Client: Which surface of this archaeal HEPN domain-containing protein does the antibody Fv cover?

Target: MEFLKRNAIDFLNYAKLLLRDGKYNLALFSLEQALQLWLKYYISTLTGSFPKACDVVNLLRRIIELTKNEKLKEILDSEISTLDLLKQAYIASRYLPTNYDKEAVEKALNIVEAILNELGIS

Starting Fv: VH: QVQLVQSGAEVKKPGASVKVSCKAFGYTFTKYGIHWVRQAPGQGLEWVGWIGPSSFLTNYAQKFQGRVTMTRDTSISTAYMELSRLRSDDTAVYYCARGLSSGNYGGAAEYWGQGTMVTVSS VL: DIQMTQSPSSVSASVGDRVTIACRASQSVVFDLNWYQQRPGKAPQLLIYATNRLQSGVPSRFSGSGSGTDFTLTINSLQPEDFATYYCQQKHLSQATFGGGTKLEIK

Consultant: A largely helical one, including target Asn13 to Arg20, Lys71 to Glu79 and Glu103 to Asn117. Antibody residues carry HC or LC, for heavy or light chain, and are numbered sequentially along each. All structures and binding effects here come from computation rather than measurement.

Client: LC Asp32 forms a salt bridge with target Lys16. Does aspartate 32 to glutamine make a weaker or stronger binder?

Consultant: A far weaker one, by prediction, with no reliable placement on the target. Neutral glutamine cannot keep the salt bridge, so the charge probably matters.

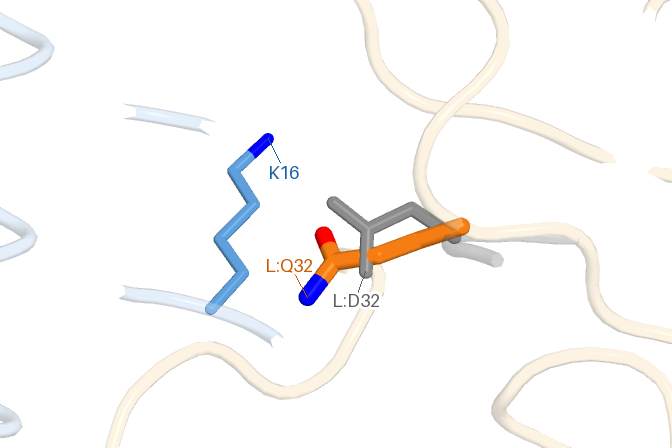
LC aspartate 32 (gray) to glutamine (orange), overlaid on the baseline pose beside target Lys16 (blue). Here and below, any dashes link polar atoms that lie close in one sampled model; only those that persist from model to model count as bonds in the text.

Client: HC Ser102 hydrogen-bonds to target Glu106, and LC Gln95 grazes target Asn117. With serine 102 to arginine and glutamine 95 to asparagine, which way does binding move?

Consultant: Sharply downward, most likely. No dependable complex emerges. Arginine may be too long for serine's place despite its complementary charge, but neither mutation is isolated.

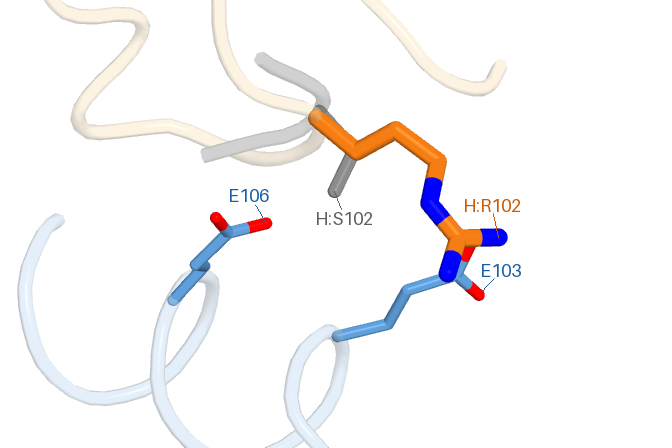
HC serine 102 to arginine, overlaid on the baseline pose near target Glu103 and Glu106.

Client: HC Tyr105 hydrogen-bonds to the target's Lys16 backbone and rests against its Leu19 and Leu109. LC Ser94 brushes target Glu113, Ala114 and Asn117. What do tyrosine 105 to phenylalanine and serine 94 to glycine do to the complex?

Consultant: They are predicted to weaken it greatly, leaving its geometry uncertain. The missing tyrosine hydroxyl or a more flexible LC loop could be responsible.

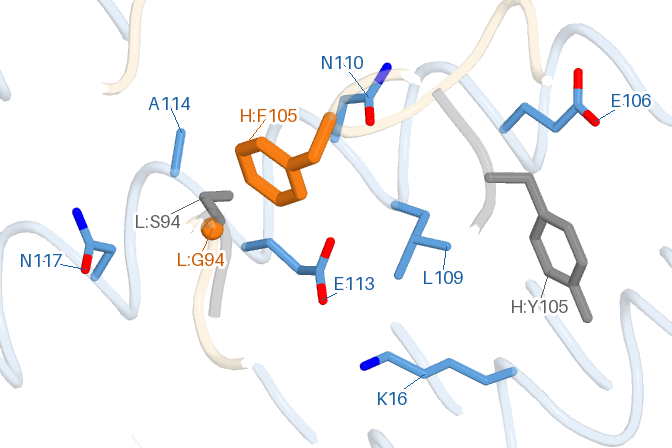
HC tyrosine 105 to phenylalanine and LC serine 94 to glycine, overlaid on the baseline pose near target Lys16, Leu109 and Asn117.

Client: HC Thr58 hydrogen-bonds through its backbone to target Lys71. Evaluate threonine 58 to glutamate together with HC serine 102 to lysine, at the target Glu106 contact.

Consultant: Computed affinity falls steeply, and no pose is trustworthy. Both variants with a long cation at HC 102 fare badly, hinting at limited room, though each carries another mutation.

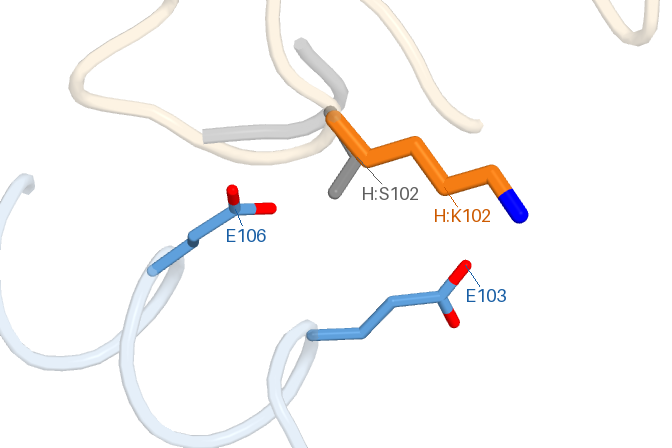
HC serine 102 to lysine, overlaid on the baseline pose near target Glu103 and Glu106.

Client: HC Trp50 lies against target Asn110, and HC Leu57 against target Ile111. Is binding gained or reduced with tryptophan 50 to histidine and leucine 57 to phenylalanine?

Consultant: Greatly reduced, in the model, with no settled arrangement. Shrinking one side chain while enlarging the other may spoil the fit against this helix.

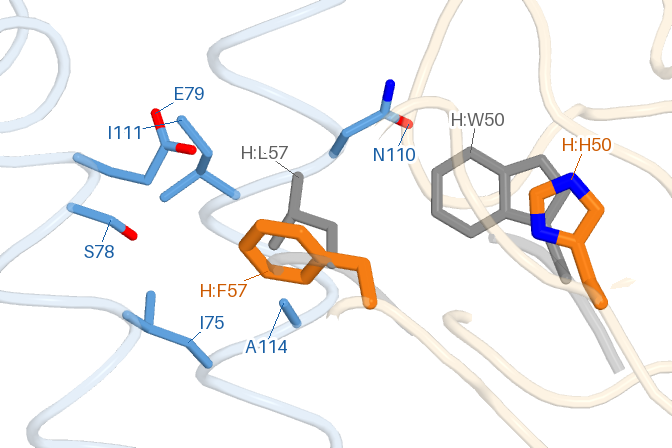
HC tryptophan 50 to histidine and leucine 57 to phenylalanine, with target Ile75, Asn110 and Ile111.

Client: HC Ser54 just reaches target Glu79. Predict the consequence of serine 54 to arginine plus LC aspartate 32 to glutamine, at the bridge to target Lys16.

Consultant: Probably much weaker engagement, without a credible pose. The LC mutation alone already does that, so arginine shows no sign of compensating.

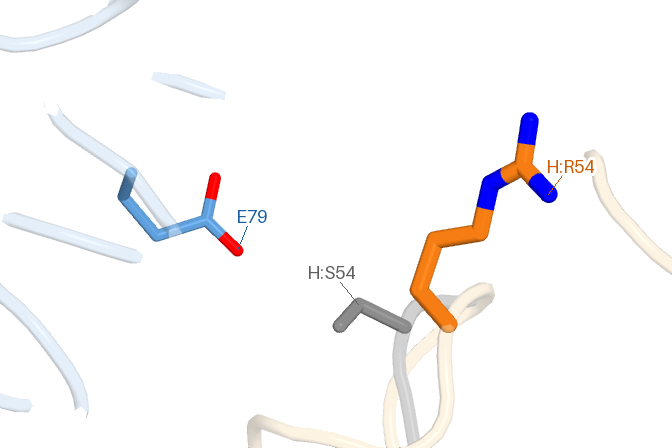
HC serine 54 to arginine, overlaid on the baseline pose beside target Glu79.

Client: HC Phe56 sits against target Glu74 and Ser78, while HC Ser101 hydrogen-bonds to target Glu106. Do phenylalanine 56 to tyrosine and serine 101 to tyrosine make the binder stronger or weaker?

Consultant: Much weaker, the prediction says, and the new contacts are unresolved. A ring replacing serine could disrupt the hydrogen bond, though the added hydroxyl at HC 56 may contribute.

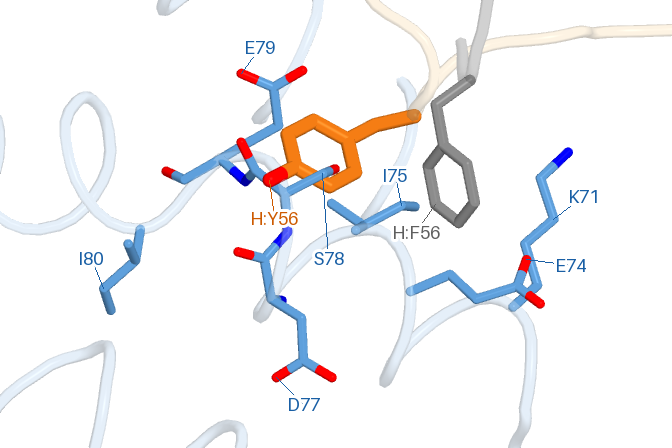
HC phenylalanine 56 to tyrosine, overlaid on the baseline pose near target Glu74, Ser78 and Glu79.

Client: LC Phe31 covers target Lys16, Leu17 and Arg20. If the baseline acquires phenylalanine 31 to glutamine, where does binding go?

Consultant: Downward, most likely, with no firm pose. Polar glutamine presumably replaces the ring poorly against leucine and the aliphatic stems of lysine and arginine.

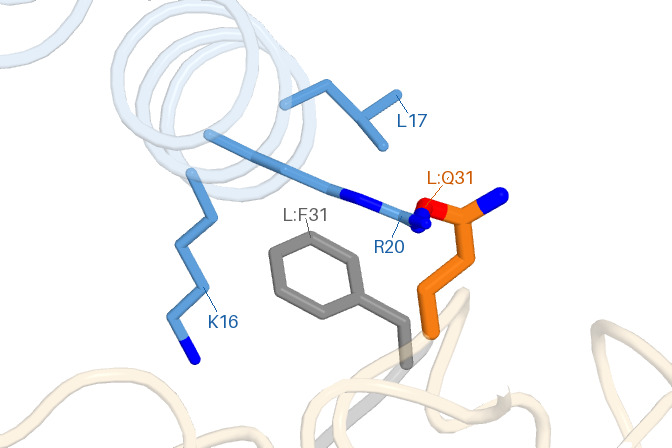
LC phenylalanine 31 to glutamine, with target Lys16, Leu17 and Arg20.

Client: What does HC serine 101 to threonine, at that hydrogen bond to target Glu106, do to the strength of the complex?

Consultant: It weakens the modelled complex severely, leaving no reliable contacts to inspect. Threonine keeps a hydroxyl, so its extra methyl may crowd the loop. The tyrosine variant also fits a need for smallness here.

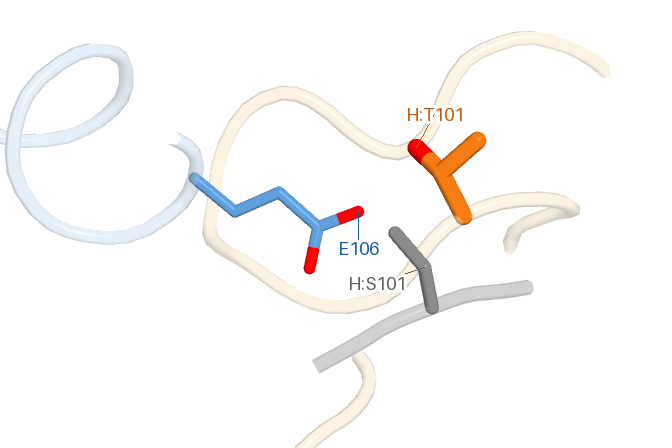
HC serine 101 to threonine, with target Glu106.

Client: The backbone of HC Gly103 also hydrogen-bonds to target Glu106. Evaluate glycine 103 to tyrosine.

Consultant: Predicted affinity increases, and this variant becomes the baseline. In place of that bond, the ring lies across target Glu106, Leu109, Asn110 and Glu113, probably covering surface that glycine leaves open. HC Ser102 gains a backbone hydrogen bond to target Asn110, while HC Tyr105 loses target Leu19.

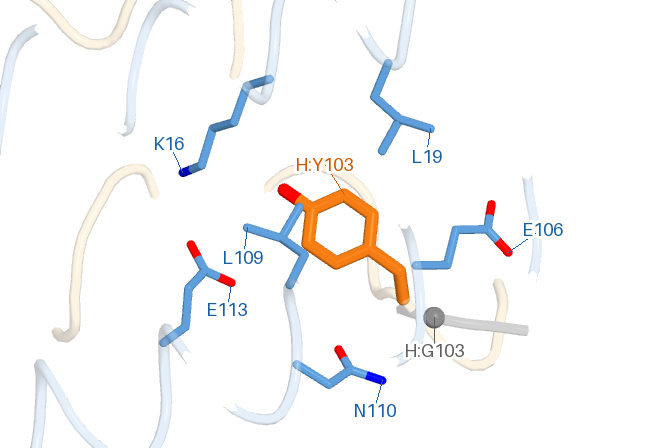
HC glycine 103 to tyrosine, with target Glu106, Leu109, Asn110 and Glu113.

Client: LC Val30 leans on target Asn13 and Leu17. Is binding gained or reduced with valine 30 to tyrosine?

Consultant: Neither; computed binding is about the same, so valine stays. Tyrosine contacts and hydrogen-bonds to target Asn13 but gives up Leu17. HC Phe56 picks up target Glu79, and HC Tyr103 loses target Asn110. These exchanges may cancel.

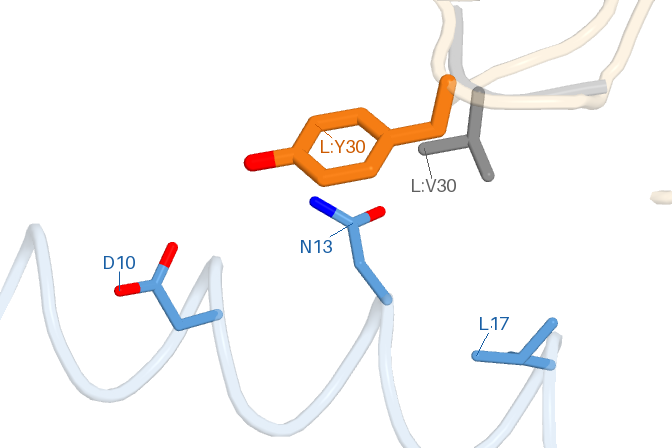
LC valine 30 to tyrosine, with target Asp10, Asn13 and Leu17.

Client: In this baseline, HC Leu57 only skims target Ile111 and Ala114. Predict the consequence of leucine 57 to valine.

Consultant: Probably weaker engagement. Valine lightly touches both, plus target Glu79 and Asn110, which explains little. HC Tyr103 loses target Asn110, but it also does so in the preceding, neutral variant.

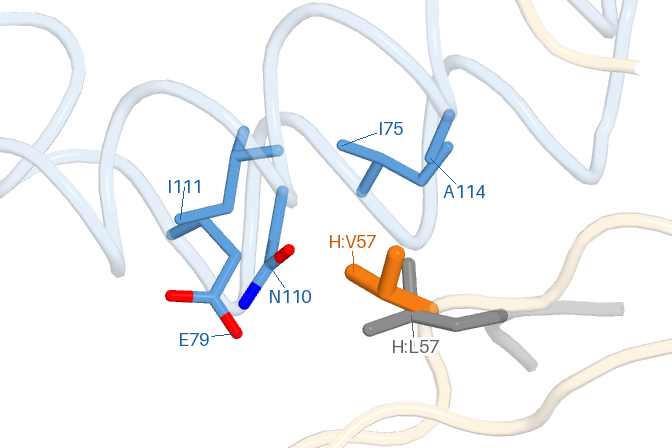
HC leucine 57 to valine, with target Glu79, Asn110, Ile111 and Ala114.

Client: HC Thr58 now hydrogen-bonds to target Lys71 through backbone and side chain, and LC Leu93 meets target Ile121. Do threonine 58 to histidine and leucine 93 to tryptophan give a weaker or stronger binder?

Consultant: A weaker one is predicted, so neither is kept. Tryptophan reaches target Leu12, Ile121 and Ser122, but histidine merely grazes Lys71. The lost hydrogen bonds may outweigh the added packing.

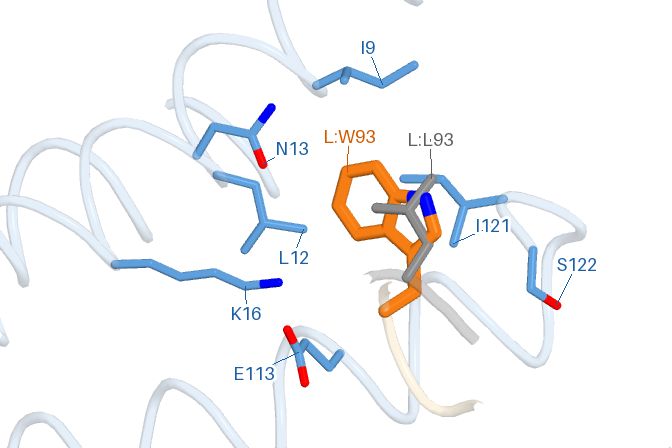
LC leucine 93 to tryptophan, with target Leu12, Ile121 and Ser122.

Client: LC Val30 still touches target Asn13 and Leu17, whereas LC His92 has no consistent target partner. With valine 30 to leucine and histidine 92 to tryptophan, which way does binding move?

Consultant: Strongly upward, most likely, and both join the baseline. Leucine presses against target Asn13 and Lys16, while tryptophan brushes those and target Ile9 and Leu12. Larger hydrophobic groups may cover this helix better, although such light contacts hardly explain the gain's size, and neither mutation can take sole credit.

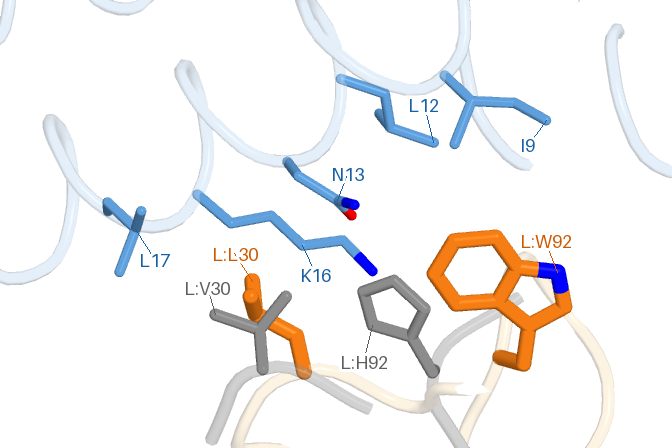
LC valine 30 to leucine and histidine 92 to tryptophan, with target Ile9, Leu12, Asn13 and Lys16.

Client: Which variant ranks highest overall?

Consultant: The one combining HC Tyr103, LC Leu30 and LC Trp92, predicted to bind far better than the start, with a well-defined interface: VH: QVQLVQSGAEVKKPGASVKVSCKAFGYTFTKYGIHWVRQAPGQGLEWVGWIGPSSFLTNYAQKFQGRVTMTRDTSISTAYMELSRLRSDDTAVYYCARGLSSYNYGGAAEYWGQGTMVTVSS VL: DIQMTQSPSSVSASVGDRVTIACRASQSVLFDLNWYQQRPGKAPQLLIYATNRLQSGVPSRFSGSGSGTDFTLTINSLQPEDFATYYCQQKWLSQATFGGGTKLEIK

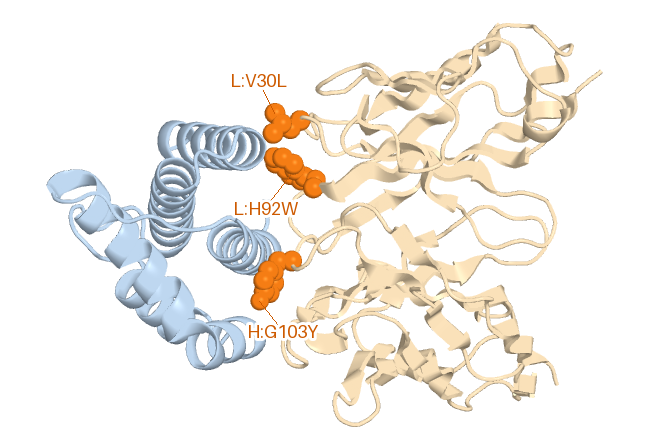
The final complex, with the target pale blue, the binder pale orange and the mutated side chains as orange spheres.

Client: What does this target want from a binder?

Consultant: The predictions favor paired charges with close packing. In the final model, salt bridges join LC Asp32 to target Lys16, LC Lys91 to target Glu113, and HC Lys31 to target Glu103. HC Tyr103 covers target Glu103, Glu106, Lys107 and Asn110, and HC Tyr105 now hydrogen-bonds to that asparagine's backbone. LC Leu93 and Ser94 meet the target around Asn117.

They also favor an aromatic ring at LC 31, leucine at LC 30 together with tryptophan at LC 92, leucine at HC 57, a hydrogen-bonding threonine at HC 58 and small serines at HC 101 and 102. They argue against neutralizing LC Asp32, making LC 31 polar or enlarging HC Ser101, and, less certainly, against long cations at HC 102.